A phenylalanine on a loop of the target gives this site its character: an aromatic ring at the surface, bordered by a strand, a second loop and two helical faces. The target is ribosome-binding factor A from Bacteroidota, a protein that helps mature the small ribosomal subunit.

Target sequence: MAAGSRQKKYSSLLQKDLSEIFQKQMANAFGKAFITITDVEVSPDLSFAKIYLSLMLSDKPSETLEMIRERKSEIRKHLGNRIGKQVRIVPEIAFFIDDTLEKASRMEDILSKLEIPPEEEEEEDDENNED

Starting minibinder, 94 residues: SNWEPIFFIREKLGNTTIRIYIFQNENGRFSAVMELRDDDEPDYRVKEKIPEDEGLSEEELFRRAREVIKRRAPEFTILLEMLENFREFLLRRQ

Co-folded model of the target and the binder:
Amino acid sequence: MAAGSRQKKYSSLLQKDLSEIFQKQMANAFGKAFITITDVEVSPDLSFAKIYLSLMLSDKPSETLEMIRERKSEIRKHLGNRIGKQVRIVPEIAFFIDDTLEKASRMEDILSKLEIPPEEEEEEDDENNED
Amino acid sequence: SNWEPIFFIREKLGNTTIRIYIFQNENGRFSAVMELRDDDEPDYRVKEKIPEDEGLSEEELFRRAREVIKRRAPEFTILLEMLENFREFLLRRQ
Repeated sequence: MAAGSRQKKYSSLLQKDLSEIFQKQMANAFGKAFITITDVEVSPDLSFAKIYLSLMLSDKPSETLEMIRERKSEIRKHLGNRIGKQVRIVPEIAFFIDDTLEKASRMEDILSKLEIPPEEEEEEDDENNED
Repeated sequence: SNWEPIFFIREKLGNTTIRIYIFQNENGRFSAVMELRDDDEPDYRVKEKIPEDEGLSEEELFRRAREVIKRRAPEFTILLEMLENFREFLLRRQ
């Protein structure tokens, strides 16, 4: 199996299991924020993973991130319990904020980045063309 | 209408990626955009827009989003659970 394919499969596994940990086993651990994982980047030797989080509707995202980082060992323990028989080594993990929503200011900007053609009923988003 | 993004998720399964955005406007109505991509076929993308007219109620937006996931991305088994959890999260904050 090529290294890139292994990393992709492992990233998908980690994203699924970590999502379930945040949504179920630690559902109330981090205040009133809704937490999703938007990306997992795994090192080529599968020993380390960067976990990118979207912290939705959080009053203080930086504080929520720090709460998550402070409980890294507990999160990794849950991860090990879920995948420990499937992998040789449970990876070290580090958490980061995905600021995609913060940088997105308008739906049109998001649609443009996704290259979604306008529907005929939308007519080409006249906000820009009518000015 | 002023559409503000309130939810973003990106899930990967093998070489396939799905992105889901949910928006809310100033009247409290909802819309969504969903994209499915395949890394091995870079020209292939499935894009779904759940209306951007006046928007939908929260109930109708999530109902239609679930229908799109079941039709277009059934292999992403966690997405339905994540959407339901977010819907419940929104309702509790009101």

That phenylalanine is Phe34. Near it lie target Thr36 and Thr38 on the strand, Met56 and Leu57 on the second loop, and Leu101, Met107 and Ile110 on helix. Polar and charged target residues, among them Gln15, Lys16, Glu20, Gln23 and Asp39, surround this oily ground. The binder covers it with a sheet, chiefly strand 1, and with helix 2. Structures and binding effects alike were computed by a structure prediction model that scores interfaces; nothing was measured.

## Mutant 1: Pro5 and Arg93

The substitutions were tyrosine in place of Pro5 and alanine in place of Arg93. On strand 1, Pro5 packed against target Leu101, Ala104 and Ile110. At the end of helix 2, Arg93 bonded to the backbone of Lys32 and Leu57 and paired with Asp59.

Computed binding went down, and the baseline stayed as it was. The model settled on no reliable placement, so new contacts cannot be described. Alanine cannot replace arginine's charge or hydrogen bonds, which may have contributed, but the two changes were not separated.

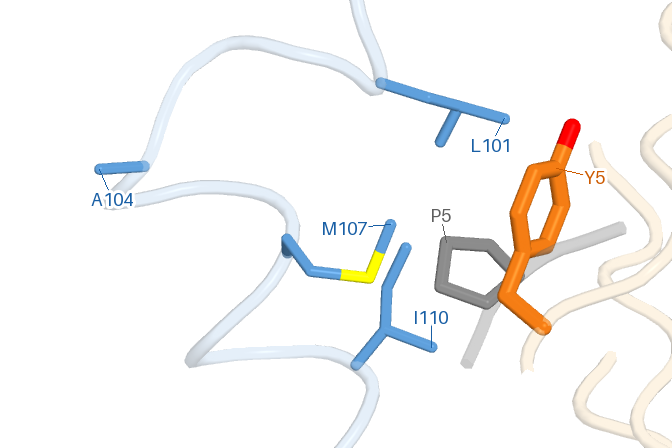
Tyrosine in place of Pro5, near target Leu101, Ala104, Met107 and Ile110; old side chain gray, new one orange, target residues blue. The close-ups each come from a single predicted structure, whose polar contacts are dashed; the text goes by what most predictions agree on, which may be fewer bonds.

## Mutant 2: Trp3 and Ile6

Isoleucine in place of Trp3 was combined with valine in place of Ile6. Trp3, in a loop, lay against target Met107; Ile6, on strand 1, made only slight contact with Met56 and Leu101.

Computed binding went down sharply, and neither substitution was kept. With no dependable pose, the new contacts are unknown. Both replacements are smaller, and the loss of tryptophan's broad ring is a plausible contributor.

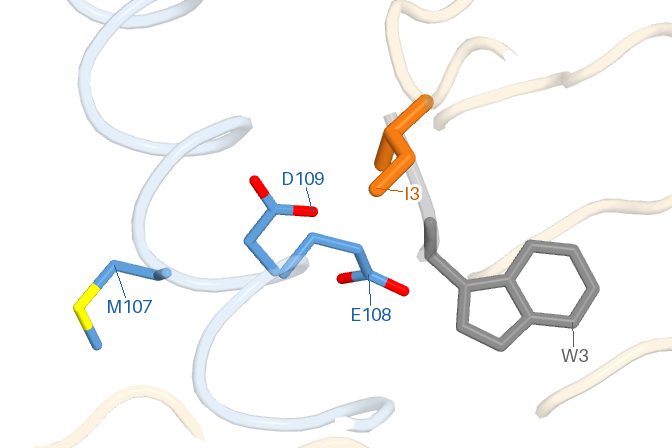
Isoleucine in place of Trp3, with target Met107, Glu108 and Asp109.

## Mutant 3: Phe8 and Lys47

Leucine replaced Phe8 and arginine replaced Lys47. Phe8, on strand 1, placed its ring against target Thr38, Thr100 and Leu101, while its backbone bonded to Thr36. Lys47, on strand 4, used its side chain to reach the backbone of Leu114 and Glu115, and also touched Ile116.

The pair cost a great deal of computed binding, so the baseline was unchanged. The new arrangement was not predicted with confidence. Leucine is oily but lacks an aromatic face, a possible weakness here; arginine at least preserved the positive charge.

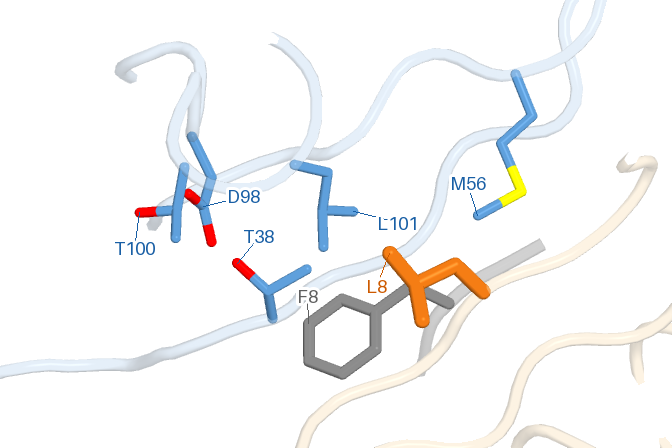
Leucine in place of Phe8, with target Thr38, Met56, Asp98, Thr100 and Leu101.

## Mutant 4: Leu13

The single substitution was phenylalanine in place of Leu13, at the end of strand 1, where leucine only grazed target Ser12.

Computed binding was essentially level, and the baseline was retained. Phe13 made no lasting contact with the target. Elsewhere, Asn85 gained a hydrogen bond to the backbone of Gln23 while Met82 lost its contact with Thr36. The extra ring probably had little to rest on.

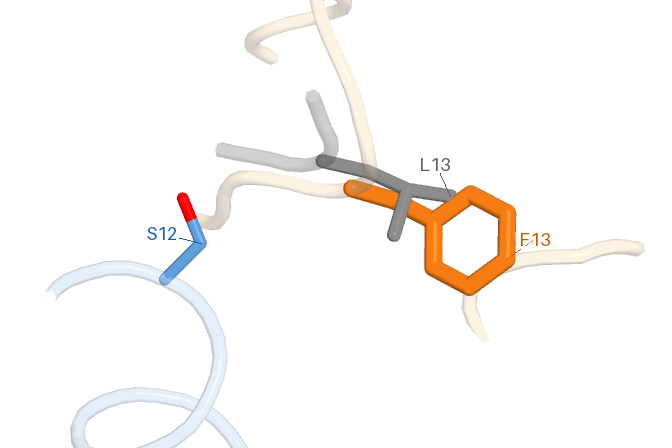
Phenylalanine in place of Leu13, near target Ser12.

## Mutant 5: Phe8

Serine in place of Phe8 was tested alone. The old ring still lay against target Thr38, Thr100 and Leu101, with the backbone bonded to Thr36.

Down went computed binding, plainly though not drastically, and Phe8 remained in the baseline. No trustworthy pose emerged. Serine is small and polar, so it probably could not fill the space of the ring; here the loss belongs to this position alone.

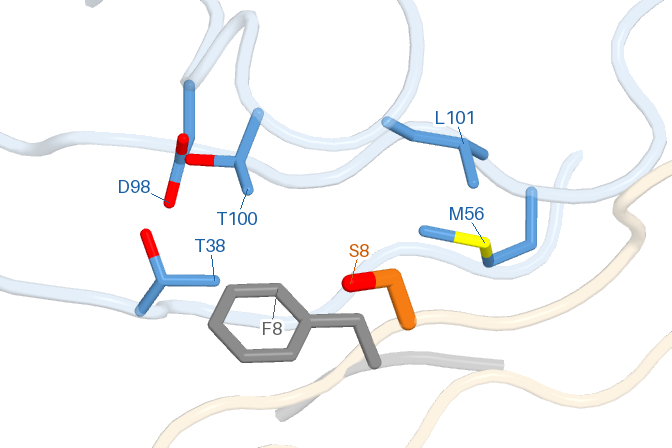
Serine in place of Phe8, with target Thr38, Met56, Asp98, Thr100 and Leu101.

## Mutant 6: Phe8 and Asn85

Methionine in place of Phe8 came with leucine in place of Asn85. Phe8 had the contacts just described; Asn85, on helix 2, hydrogen-bonded to target Gln23 and lay against Phe34.

Computed binding fell a long way, and both changes were dropped. Their contacts could not be assigned reliably. Methionine has length without aromaticity, and leucine cannot hydrogen-bond to Gln23 through its side chain; either may have mattered.

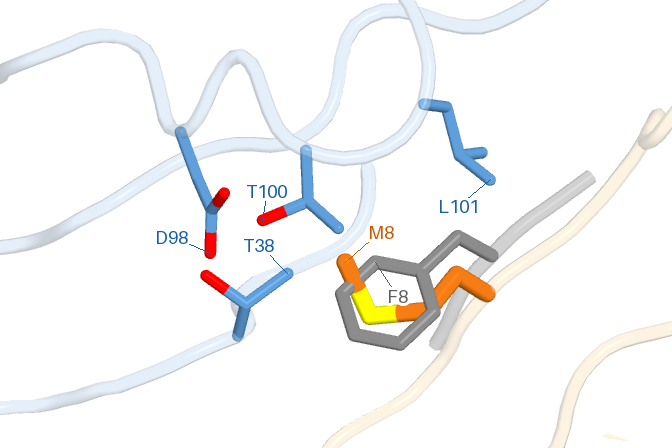
Methionine in place of Phe8, with target Thr38, Asp98, Thr100 and Leu101.

## Mutant 7: Asn15 and Phe86

Here phenylalanine replaced Asn15 and arginine replaced Phe86. Asn15, in a loop, hydrogen-bonded to target Lys8. Phe86, on helix 2, rested on Phe34 and Leu57.

This mutant's computed binding was far down, leaving the baseline intact. The predicted pose was too uncertain to read. A charged arginine seems ill suited to the oily surface of Phe34 and Leu57, but the accompanying loss of Asn15 prevents a firm assignment.

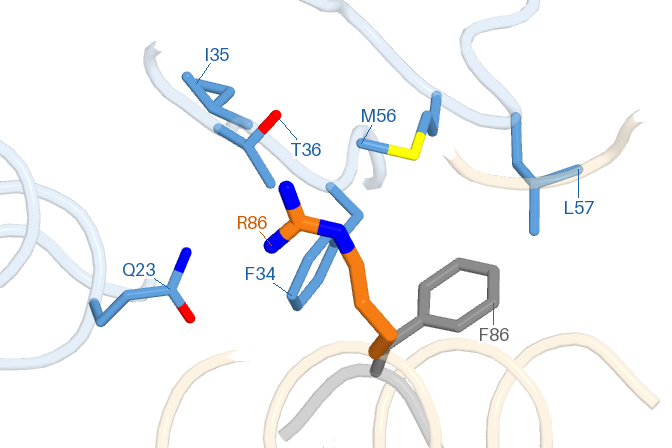
Arginine in place of Phe86, laid onto the earlier design's pose, with target Gln23, Phe34, Ile35, Thr36, Met56 and Leu57.

## Mutant 8: Ile6

Glutamine in place of Ile6 changed a strand 1 residue that brushed target Met56 and Leu101.

Computed binding went down, and isoleucine stayed. No confident placement was available for glutamine. Its polar side chain is probably a poor match for these oily neighbors, although the original contact was slight.

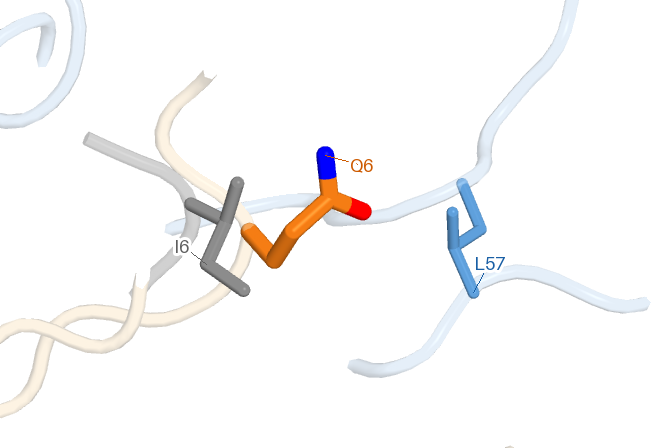
Glutamine in place of Ile6, near target Leu57.

## Mutant 9: Phe23

Isoleucine in place of Phe23 was made on strand 2, where the ring lay against target Met107 and Ile110.

Again computed binding went down, and the baseline kept phenylalanine. The model gave no firm pose for the replacement. Isoleucine is still oily, so the missing aromatic surface is a likelier explanation than polarity.

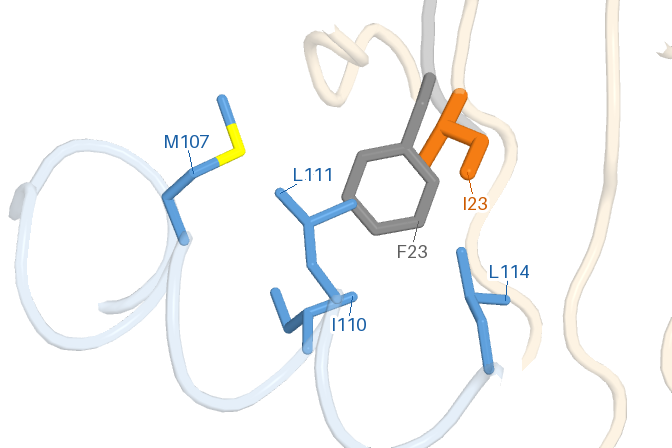
Isoleucine in place of Phe23, with target Met107, Ile110, Leu111 and Leu114.

## Mutant 10: Val46

Proline took the place of Val46, a loop residue with no steady contact to the target.

Computed binding went up, and Pro46 entered the baseline. It too touched nothing on the target consistently, but the binder shifted: Phe23 reached Leu111, while Pro5, Tyr21 and Phe23 all lost Ile110. These contacts do not explain the gain; a stiffer loop is one possibility.

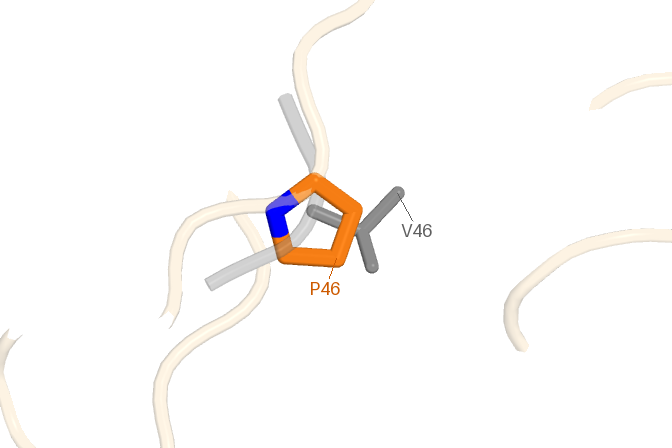
Proline in place of Val46; no target residue is close enough to be drawn.

## Mutant 11: Phe8 and Glu35

Methionine in place of Phe8 returned, now with tyrosine in place of Glu35. Phe8 still met target Thr38, Thr100 and Leu101 and kept its backbone bond to Thr36. Glu35, on strand 3, barely reached Leu114.

Computed binding went down heavily, and the baseline did not change. The pose was unreliable. The absence of an aromatic ring at position 8 may again have hurt, though tyrosine's share is unknown.

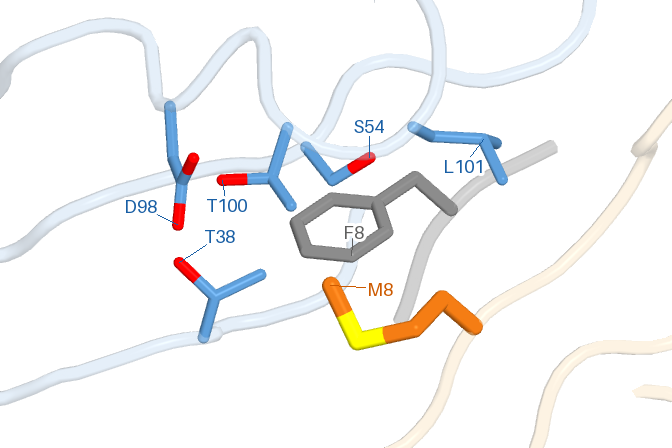
Methionine in place of Phe8, with target Thr38, Ser54, Asp98, Thr100 and Leu101.

## Mutant 12: Glu52 and Met82

Aspartate replaced Glu52 and leucine replaced Met82. Glu52, in a loop, had marginal contact with target Leu111 and Ser112. Met82, on helix 2, lay against Gln23, Phe34 and Thr36.

The result was lower computed binding, and neither change was adopted. Asp52 had no steady contact, and Leu82 kept only Gln23. Tyr21 gained Ile110 and Glu81 gained contact with Lys24, while Ile78 exchanged Lys16 for Glu20. The reduced reach of Leu82 may have contributed, but the pair leaves this open.

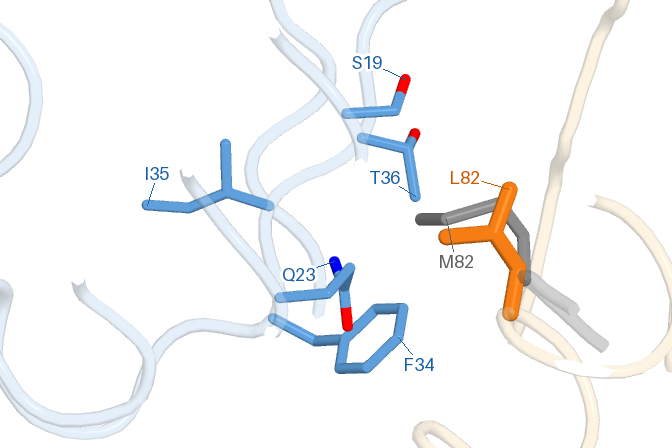
Leucine in place of Met82, with target Ser19, Gln23, Phe34, Ile35 and Thr36.

## Mutant 13: Lys12 and Arg19

Arginine in place of Lys12 accompanied leucine in place of Arg19. On strand 1, Lys12 bonded through its backbone to target Ser12 and paired its charge with Asp39. Arg19, on strand 2, had no steady target contact.

Computed binding rose, so both substitutions joined the baseline. Arg12 retained the backbone bond but not the Asp39 pairing; Leu19 stayed off the target. In a shifted pose, Ile9 met Thr36, and Tyr21 and Phe23 regained Ile110, while Met82 lost Phe34 and Thr36. The renewed oily contacts may have helped, but neither change can be credited alone.

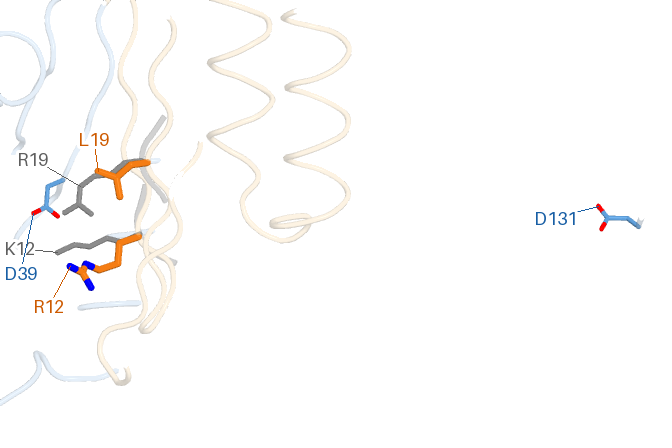
Arginine in place of Lys12 and leucine in place of Arg19, with target Asp39 and Asp131.

## Mutant 14: Ile22 and Lys49

Valine replaced Ile22 on strand 2, and arginine replaced Lys49 on strand 4. Neither old residue had a steady contact with the target.

Computed binding nevertheless went down by a large margin, and both were rejected. The new pose could not be trusted. Both swaps were chemically mild, and the contacts offer no explanation.

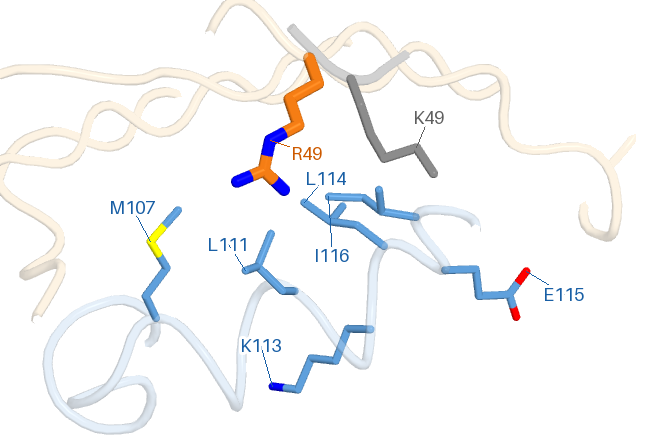
Arginine in place of Lys49, with target Met107, Leu111, Lys113, Leu114, Glu115 and Ile116.

## Mutant 15: Ile78 and Glu81

On helix 2, valine replaced Ile78 and glutamine replaced Glu81. Ile78 lay against target Gln15 and Lys16; Glu81 paired with Lys24 but also sat near the like-charged Glu20.

Computed binding declined, and the baseline stood. Val78 kept both contacts, whereas Gln81 held none steadily. Phe7 moved from Met56 to Thr36, Ile9 lost Thr36, and Phe89 lost Lys32. Removing the negative charge that met Lys24 is a reasonable suspect, though not an isolated one.

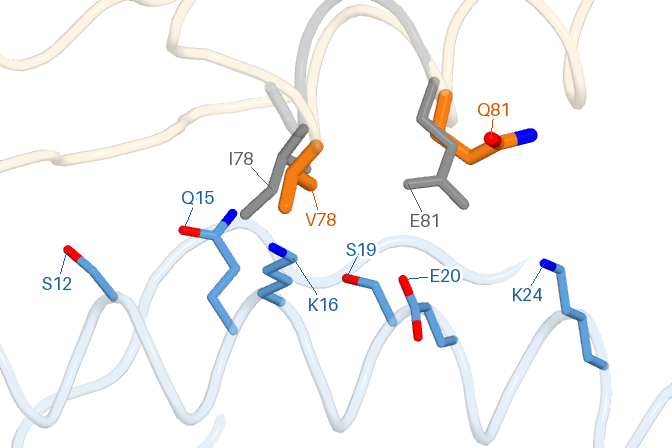
Valine in place of Ile78 and glutamine in place of Glu81, with target Ser12, Gln15, Lys16, Ser19, Glu20 and Lys24.

## Mutant 16: Leu13 and Arg93

Lysine in place of Leu13 was paired with asparagine in place of Arg93. Leu13 only skimmed target Ser12, and Arg93 now lay against Leu57.

Computed binding went up, and both substitutions were carried forward. Lys13 had no steady contact, and Asn93 just met Lys32. The pose shifted: Phe7 exchanged Met56 for Thr36, Phe8 reached Ser54, Tyr21 lost Thr100, and Arg12 paired with Asp39. That opposite-charge pairing may have helped, but the credit remains shared.

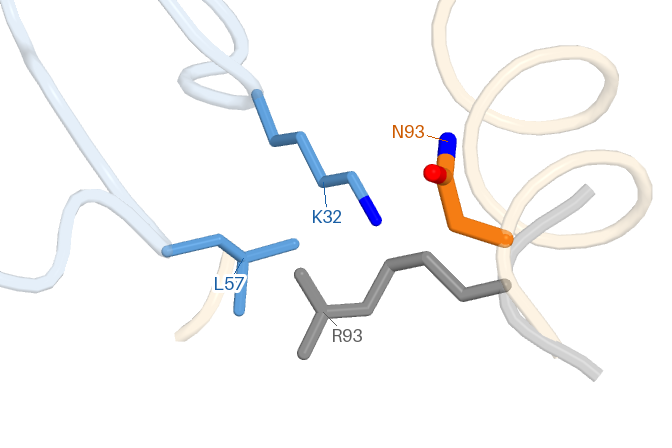
Asparagine in place of Arg93, with target Lys32 and Leu57.

## Mutant 17: Pro5

Isoleucine in place of Pro5 was tested by itself. In this baseline, proline lay against target Leu101.

Computed binding went down severely, and proline was kept. Ile5 still met Leu101 and added Ala104 and Ser105, but Phe8 lost Ser54 and Tyr21 lost Leu101. More local contact did not compensate; losing proline's backbone restraint may be part of the reason.

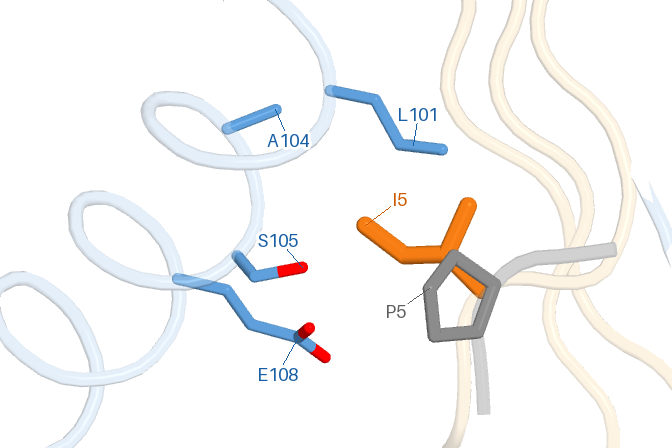
Isoleucine in place of Pro5, with target Leu101, Ala104, Ser105 and Glu108.

## Mutant 18: Phe89

Isoleucine in place of Phe89 altered helix 2, where the ring touched target Lys32, Ala33, Phe34 and Leu57.

Computed binding suffered a large drop, so Phe89 remained. Ile89 held Phe34 and Leu57 but gave up Lys32 and Ala33. As the pose shifted, Trp3 gained Met107, Pro5 gained Ala104 and Phe7 gained Met56; Ile6 lost Leu57, Phe7 lost Thr36 and Phe8 lost Ser54. Isoleucine probably offered too little surface to span the loop.

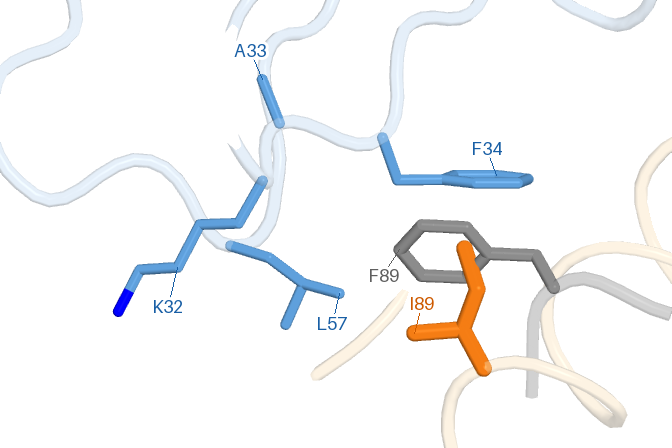
Isoleucine in place of Phe89, with target Lys32, Ala33, Phe34 and Leu57.

## Mutant 19: Gly14 and Met82

Serine replaced Gly14 in a loop, and glutamine replaced Met82 on helix 2. Gly14 barely met target Lys8; Met82 touched Gln23, Phe34 and Thr36.

Computed binding went up, and both changes entered the baseline. Ser14 touched Lys8 as lightly as before, while Gln82 hydrogen-bonded to Gln23. Glu81 paired with Lys16, and Asn85 hydrogen-bonded to Glu20 and Gln23, giving up its packing on Gln23; Asn15 lost its bond to Lys8. The new polar contacts may outweigh methionine's lost oily ones, though serine's part is unresolved.

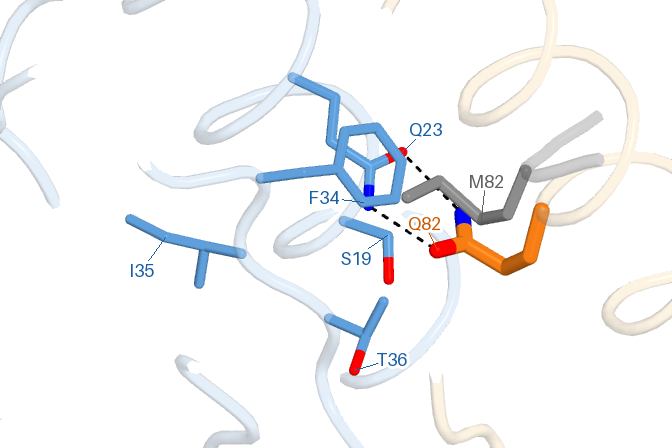
Glutamine in place of Met82, with target Ser19, Gln23, Phe34, Ile35 and Thr36.

## The design that emerged

This last mutant was the best of the run, with computed binding far above the start. It carried Arg12, Lys13, Ser14, Leu19, Pro46, Gln82 and Asn93.

Final sequence: SNWEPIFFIRERKSNTTILIYIFQNENGRFSAVMELRDDDEPDYRPKEKIPEDEGLSEEELFRRAREVIKRRAPEFTILLEQLENFREFLLRNQ

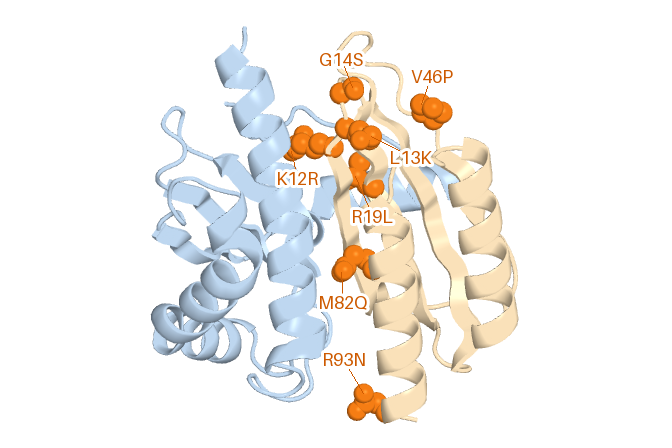
The whole final complex, target pale blue and binder pale orange, with side chains that differ from the start as orange spheres.

## What this target wants from a binder

The predictions favor aromatic rings at binder positions 8, 23 and 89. Phe8 covers target Thr38 and Thr100, Phe23 meets Met107 and Leu111, and Phe89 spans Lys32 to Phe34 and Leu57. Single substitutions support all three, and isoleucine was not enough at 23 or 89. Phe86 also covers Phe34 and Leu57, but its test was shared with another change.

At position 5 they favor proline, even over a residue with more contacts, and at position 6 an oily side chain over glutamine. Facing Gln15 to Lys24, helix 2 appears to want polar partners: glutamine at 82, asparagine at 85 and a negative charge at 81, each with the doubt that comes from paired changes. Arg10 and Arg12 offer positive charge to target Asp39, though Arg10 was never tested.

The predictions advise against trimming the aromatic residues, placing charge against Phe34, or assuming that residues away from the target are free to change. Pro46 helped without touching it, while the mild changes at 22 and 49 together cost much.